# Substitutions in a nanobody designed against a YCII-related domain-containing protein

The target is a YCII-related domain-containing protein from Bacteroidota.

Target sequence: MRKLKLIWDFKGPDGKKTAEHHLIHLKEYVERKDFDFIASGVEAVSENHHLAFVAVEEANMIEVRDDLRPHRGQLWTKTD

Starting nanobody, numbered sequentially along the chain: QVQLVESGGGSVQAGGSLRLSCAASGYTFEILYYGWFRQAPGKEREGVAALNTRSGRTYYADSVKGRFTVSLDNAKNTVYLQMNSLKPEDTALYYCAATLVPRSSWQAAEEYLYWGQGTQVTVSA

Modelled complex:
């Protein structure tokens, strides 16, 4: 089953802090849900561009998309 | 699962026309964006055209503007690429792509979640 990375982008000098704060909210959301999440985290795209993400099973993607309204999404390619 | 099947490729002489089709099945009523991409031998895959299913807005690479038209038939869940005034440099394997999520750019291939197998277009001088 395919896994999807749902992404929020935070640009500017506060991008890292904003992404880290958003990740806290993502983790709170994950704790409330009754389905398994694969991963969550923050990544530096560049000095002034950080992203926060959750990785979800494709079957759960629509619910998470509509609840959290990510900025974009792509295939999650990491293997656990 | 969303599945995409392209058809309509072939060989034509320069100046000719072809219409590519991409039949979508599965959860097609939830597709937000369709895209057409192409890859010529020895080159990187590039975005050709795209369509936002909610707004109807279309997007084109500069190299195909005025010659190519993307359209959608909702009743058939089929997206088309009408290719007119074809040139040898249009020779490539053409892919249909789709996504159910927002995207940052119509050309960002990694943000299209579903891909067809491709249909070959060959334009001879």
């Amino acid at each position: 089953m395919r896994k999807l990375k749902l992404i929020w982008d935070f640009k500017g000098p506060d991008g890292k802090k904003t992404a880290e704060h958003h990740l806290i909210h993502l983790k709170e959301y994950v704790e409330r849900k009754d389905f398994d999440f694969i991963a969550s985290g923050v990544e530096a795209v560049s000095e002034n561009h950080h992203l926060a993400f959750v990785a979800v099973e494709e079957a759960n993607m629509i619910e998470v998309r509509d609840d959290l309204r990510p900025h974009r999404g792509q295939l999650w390619t990491k293997t656990d | 699962q969303v599945q995409l099947v392209e058809s309509g490729g072939g060989s034509v002489q320069a100046g000719g026309s072809l219409r590519l089709s991409c039949a979508a099945s599965g959860y097609t009523f939830e597709i937000l964006y369709y895209g057409w991409f192409r890859q010529a031998p020895g080159k990187e895959r590039e975005g050709v055209a795209a369509l936002n299913t909610r707004s109807g807005r279309t997007y084109y690479a500069d190299s195909v503007k005025g010659r190519f038209t993307v359209s959608l038939d909702n009743a058939k869940n089929t997206v088309y690429l009408q290719m007119n005034s074809l040139k040898p440099e249009d020779t490539a394997l053409y892919y249909c792509a789709a996504t159910l999520v927002p995207r940052s750019s119509w050309q960002a291939a990694e943000e299209y979640l579903y891909w067809g197998q491709g249909t070959q277009v060959t334009v001879s001088a």

All structures, and all verdicts on whether a substitution strengthens, weakens or maintains binding, come from computation rather than measurement.

## Arg103→Asn + Leu113→Met

The candidate with Arg103→Asn + Leu113→Met, both in CDR3, is predicted to bind more weakly than the starting design, which remains the baseline. Binder residue 103 only grazes the target's His71 and Arg72 as either arginine or asparagine. Leu113 rests against the target's strand residues Leu4 and Gln74, and its backbone hydrogen-bonds to Arg2. Methionine preserves all of this except the Gln74 contact. That loss may matter, but the pair does not isolate it.

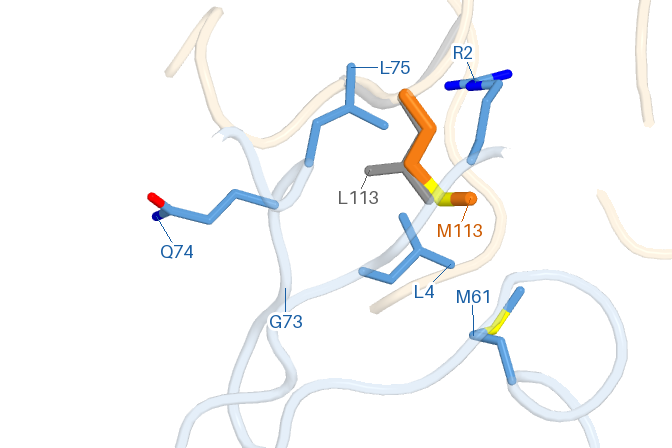
Leu113→Met near target Arg2, Leu4 and Gln74, with the old side chain in gray, the new one in orange and target residues in blue. Each close-up shows one of several predicted models, with close polar atoms joined by dashes; the text follows the consensus of the predictions, so the two can differ.

## Leu113→His

With Leu113→His, the nanobody is predicted to bind far more weakly than the baseline. The variant cannot be placed reliably on the target, so its new contacts are unknown. A flat, polar imidazole is probably a poor substitute for the branched hydrocarbon that lies against target Leu4 and Gln74.

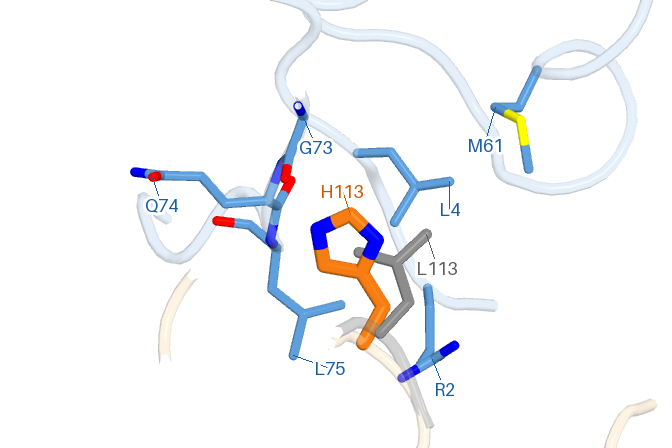
Leu113→His overlaid on the baseline pose, near target Arg2, Leu4 and Gln74.

## Glu111→Tyr + Tyr114→His

Glu111→Tyr + Tyr114→His gives a CDR3 variant predicted to bind much more weakly, with no dependable binding geometry. In the baseline, Glu111 lies along target Arg72 and forms a salt bridge with it, which neutral tyrosine cannot do. Tyr114 touches target Arg2 and Glu58 and hydrogen-bonds to the latter, a bond the shorter histidine may not reach. Either change could be responsible.

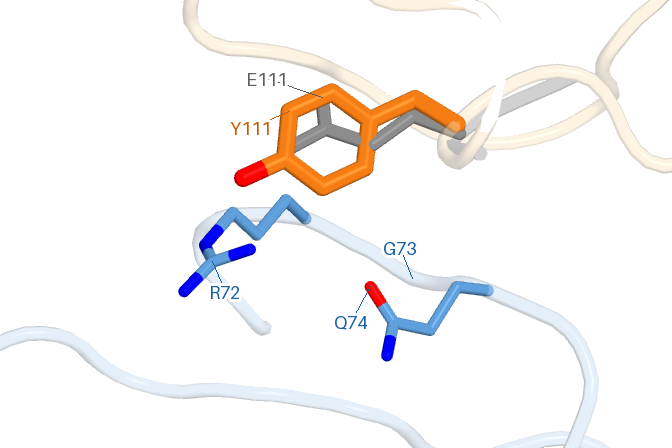
Glu111→Tyr superimposed on the baseline pose, beside target Arg72, Gly73 and Gln74.

## Leu113→Asn

Leu113→Asn is predicted to bind far more weakly and is not carried forward. No convincing complex emerges. Asparagine resembles leucine in size and branching but presents a polar amide where leucine meets target Leu4. Together with the histidine result, this suggests that the site needs a nonpolar side chain, not merely something to fill the space.

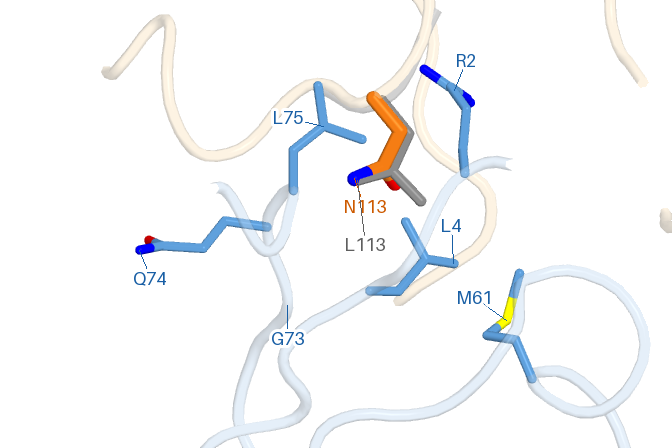
Leu113→Asn placed on the baseline pose, near target Arg2, Leu4 and Gln74.

## Leu100→Trp + Leu113→Asp

The combination Leu100→Trp + Leu113→Asp is predicted to bind much more weakly, and its position on the target is uncertain. In the baseline, CDR3 residue Leu100 sits against Met61 and Ile62 of a target helix, with a backbone hydrogen bond to Arg65. Tryptophan may be too bulky there, while aspartate would put a charge next to target Leu4. Since polar replacements at 113 fare badly even alone, little can be concluded about tryptophan.

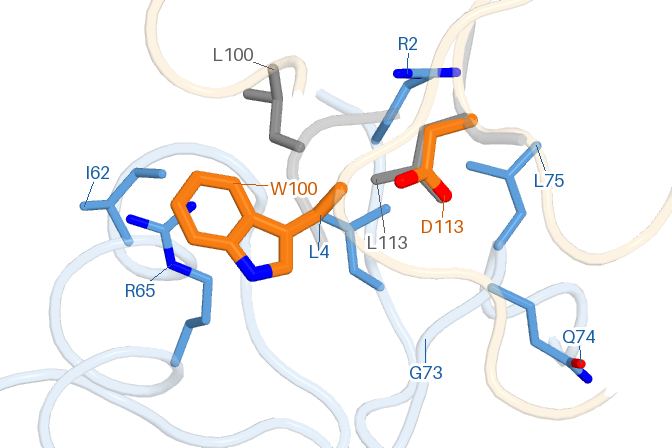
Leu100→Trp + Leu113→Asp overlaid on the baseline pose, with target Arg2, Leu4, Ile62, Arg65 and Gln74.

## Ser104→Thr + Tyr114→Phe

Although chemically conservative, Ser104→Thr + Tyr114→Phe is predicted to bind far more weakly. The model settles on no clear arrangement. Phenylalanine lacks the hydroxyl with which Tyr114 can hydrogen-bond to target Glu58. Threonine adds a β-branch at a CDR3 position that only brushes target Arg72, and could alter the loop's shape. The two effects cannot be separated here.

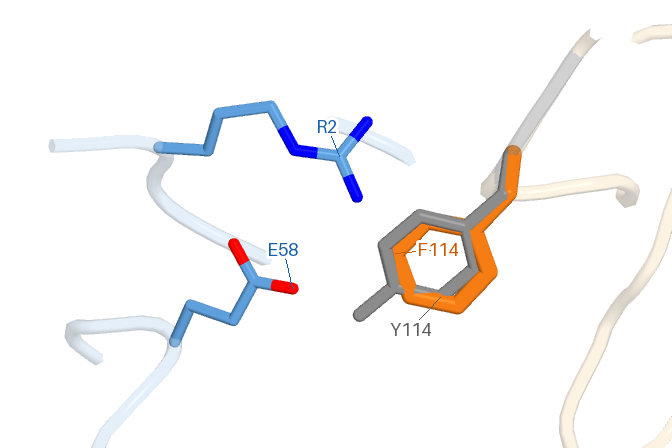
Tyr114→Phe superimposed on the baseline pose, beside target Arg2 and Glu58.

## Leu32→Glu + Pro102→Leu

Leu32→Glu + Pro102→Leu is also predicted to bind much more weakly, without a trustworthy model of the complex. Both original residues make only glancing contact: Leu32 in CDR1 with target Arg65, and Pro102 in CDR3 with Arg65 and the stretch from Pro70 to Gly73. Such contacts hardly explain so large a drop. Proline may restrain CDR3, or Leu32 may support the binder's own structure.

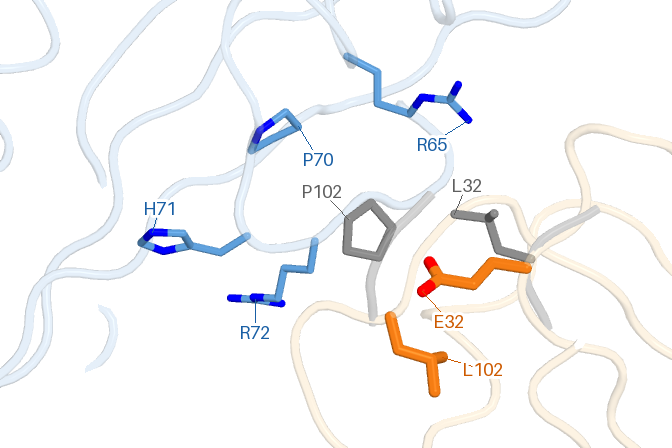
Leu32→Glu + Pro102→Leu placed on the baseline pose, near target Arg65, Pro70, His71 and Arg72.

## Leu100→Gln + Tyr114→Thr

Relative to the baseline, still the starting design, Leu100→Gln + Tyr114→Thr is predicted to bind far more weakly. Its binding mode is unresolved. Glutamine would bring an amide to the nonpolar surface of target Met61 and Ile62, and threonine is probably too short to reproduce tyrosine's contacts with Arg2 and Glu58. Both are plausible liabilities, with unknown shares in the result.

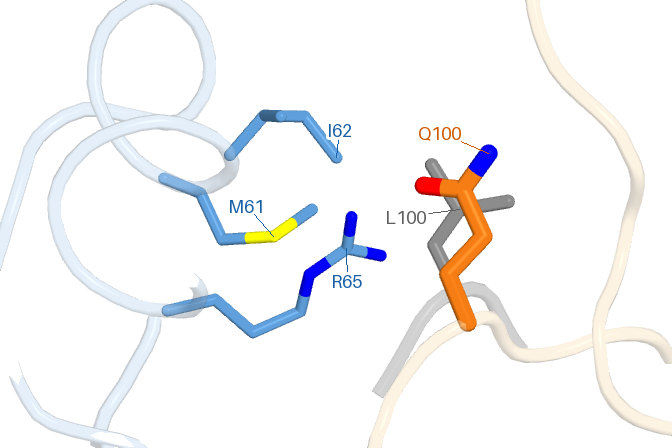
Leu100→Gln overlaid on the baseline pose, near target Met61, Ile62 and Arg65.

## Val101→Leu

Val101→Leu is predicted to bind far more tightly and becomes the baseline. In CDR3, valine touches target Met61 on the helix and Gly73 on a strand. Leucine retains both and extends to Leu6 and Arg65, while the neighboring binder residue Pro102 settles against target His71. The longer side chain probably fills a largely hydrophobic space between helix and strands that valine leaves partly empty.

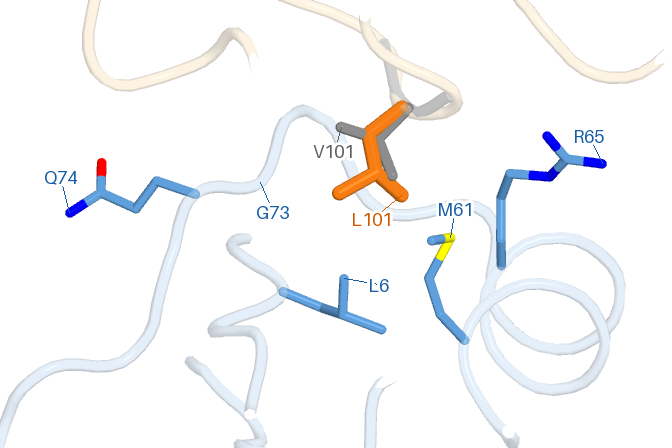
Val101→Leu among target Leu6, Met61, Arg65, Gly73 and Gln74.

## Ser104→Val

Added to the Leu101 baseline, Ser104→Val is predicted to bind far more weakly and is dropped. Valine makes fuller contact with target Arg72 than serine does, while the binder's Gln1 loses contact with target Glu58. These shifts do not readily account for the size of the effect. Valine and the earlier threonine are both β-branched, so the loop may need a small, unbranched residue here.

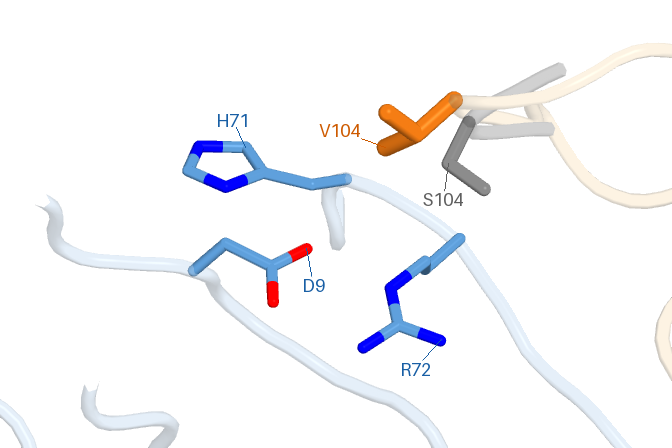
Ser104→Val near target Asp9, His71 and Arg72.

## Glu30→Asn

The CDR1 variant Glu30→Asn is predicted to bind more weakly than the baseline. Glutamate lies against target Ile62 and forms a salt bridge with Arg65, whereas the shorter, neutral asparagine makes only a hydrogen bond to Arg65. Elsewhere, binder Gln1 parts from target Glu58, and binder Tyr114 from target Arg2. With changes spread across the interface, the decline cannot be assigned to the salt bridge itself.

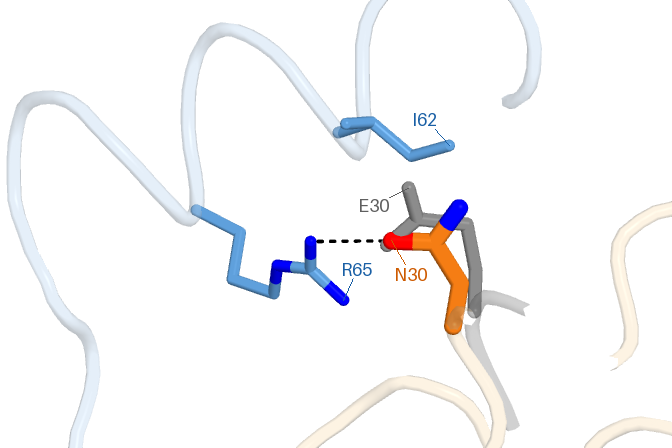
Glu30→Asn beside target Ile62 and Arg65.

## Arg57→Ser + Ala109→Gln

The candidate carrying Arg57→Ser + Ala109→Gln is predicted to bind more tightly, and both substitutions join Leu101 in the baseline. Neither position 57 in CDR2 nor position 109 in CDR3 touches the target consistently, before or after. Binder Gln1 again loses its contact with target Glu58, which therefore appears dispensable. The contacts do not explain the gain, and neither substitution can be credited alone.

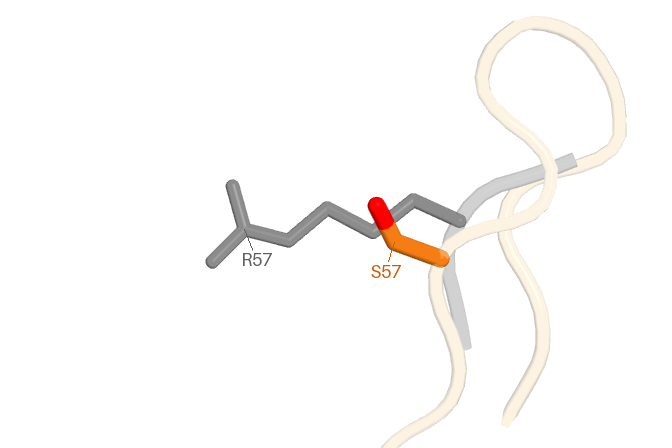
Arg57→Ser, with no target residue close enough to be drawn.

## Arg103→Leu

Arg103→Leu is predicted to bind more tightly than the updated baseline and is retained. Arginine skims target His71 and Arg72, and leucine skims only His71, so no new contact accounts for the improvement. Removing a positive charge near Arg72 may help. Asparagine also removed that charge in the first candidate, but any benefit could have been masked by the accompanying Leu113→Met.

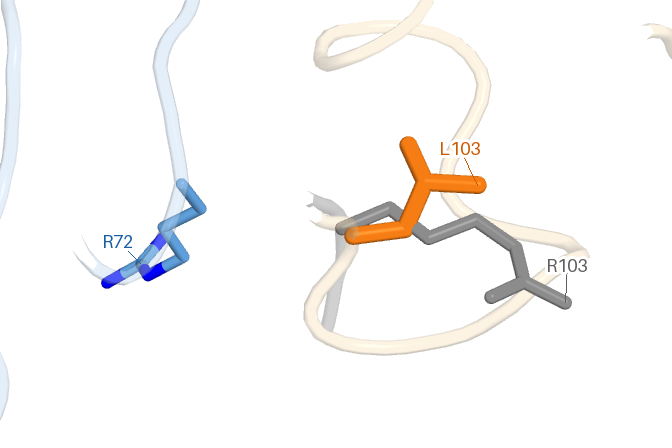
Arg103→Leu near target Arg72.

## Leu101→Phe

With Leu101→Phe, the nanobody is predicted to bind more weakly, so leucine stays. The ring keeps leucine's contacts with target Leu6, Met61, Arg65 and Gly73 and also reaches Pro70 and Arg72. Meanwhile, binder Tyr114 no longer lies snugly against target Glu58. Touching more of the target is not necessarily an advantage: phenylalanine may overfill a space that valine underfills.

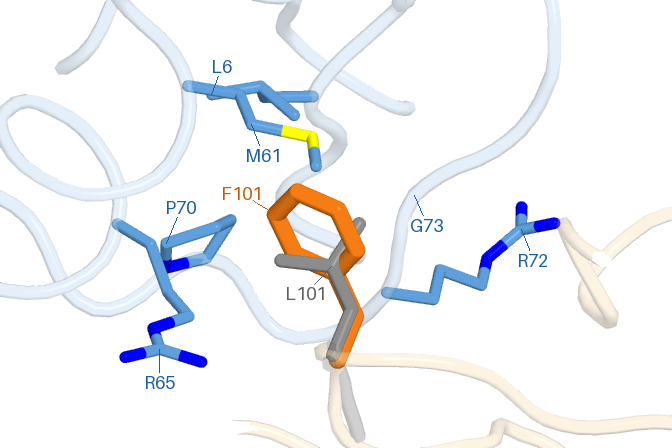
Leu101→Phe among target Leu6, Met61, Arg65, Pro70, Arg72 and Gly73.

## Leu113→Met

On its own, Leu113→Met is predicted to bind more weakly, leaving the baseline unchanged. Methionine preserves the backbone hydrogen bond to target Arg2 and the Leu4 contact, but trades Gln74 for Met61. Binder Phe29 gains contact with target Ile62, Glu30 loses its Ile62 contact and Arg65 salt bridge, and Tyr114 loses close contact with target Glu58. Both Met113 candidates give up Gln74, suggesting that leucine's branched shape fits best, although methionine is less damaging than polar replacements.

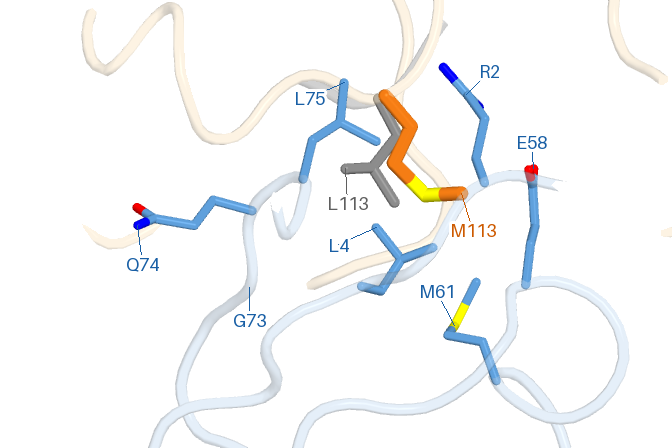
Leu113→Met near target Arg2, Leu4, Glu58, Met61 and Gln74.

## Glu30→Arg

Glu30→Arg is predicted to bind about as tightly as the baseline and is not adopted. Glutamate touches target Ile62 and holds Arg65 through a salt bridge and a backbone hydrogen bond, while arginine makes no lasting target contact. Binder Tyr114 loses close contact with target Glu58, but Phe29 now meets Ile62 and may compensate. The salt bridge thus appears nonessential, and its loss alone is unlikely to explain the Asn30 result.

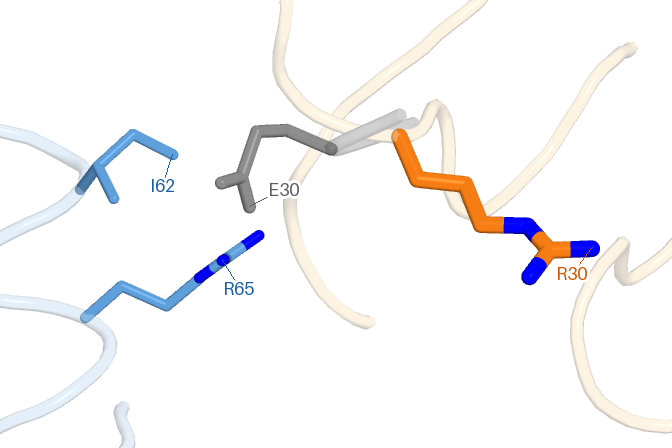
Glu30→Arg beside target Ile62 and Arg65.

## Leu101→Gln

Leu101→Gln is predicted to bind much more weakly and is set aside. The variant has no reliably modelled placement. Glutamine could span the space leucine occupies among target Leu6, Met61, Arg65 and Gly73, but would bury an amide in largely nonpolar surroundings. Hydrophobicity appears to matter here along with size.

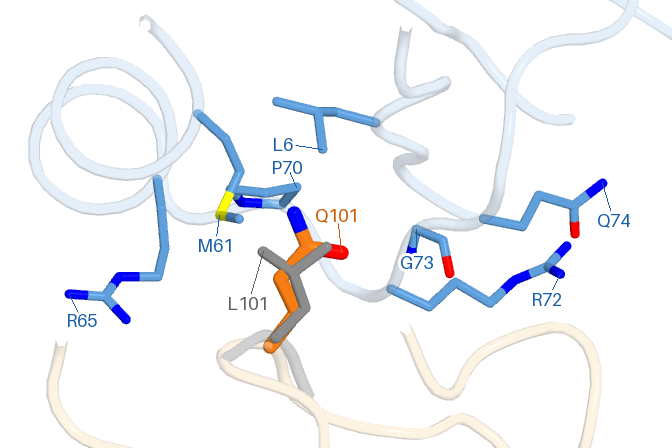
Leu101→Gln superimposed on the baseline pose, among target Leu6, Met61, Arg65 and Gly73.

## Final design and target preferences

The best design carries Arg57→Ser + Val101→Leu + Arg103→Leu + Ala109→Gln. It is predicted to bind far more tightly than the starting nanobody, and its interface is modelled with confidence.

Final sequence: QVQLVESGGGSVQAGGSLRLSCAASGYTFEILYYGWFRQAPGKEREGVAALNTRSGSTYYADSVKGRFTVSLDNAKNTVYLQMNSLKPEDTALYYCAATLLPLSSWQAQEEYLYWGQGTQVTVSA

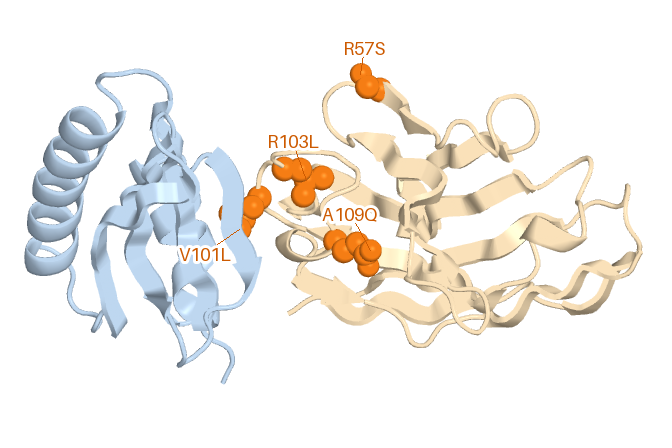
The whole final complex, with the target in pale blue, the binder in pale orange and side chains that differ from the start as orange spheres.

The predictions favor an interface built around medium-sized aliphatic side chains in CDR3. Binder Leu101 fits among target Leu6, Met61, Arg65 and Gly73, where valine seems too small, phenylalanine too large and glutamine too polar. Binder Leu113 suits target Leu4 and Gln74 better than methionine and far better than histidine or asparagine. Leu100 covers target Met61 and Ile62, and the backbones of Leu100 and Leu113 hydrogen-bond to target Arg65 and Arg2, respectively.

Around these, the favored design pairs an acidic Glu111 with target Arg72, an aromatic hydrogen-bond donor, Tyr114, with Glu58, and Pro102 with His71. These three binder residues and Leu100 are replaced only in double substitutions, so their individual requirements are less certain. In CDR1, Tyr27 and Glu30 touch target Ile62, but the salt bridge from Glu30 to Arg65 appears expendable.

At the binder's periphery, the predictions favor leucine over arginine at 103, serine at 104, and Ser57 and Gln109 as a pair. They argue against polar side chains at 101 and 113, aromatic bulk at 101, and valine, or possibly any β-branched residue, at 104.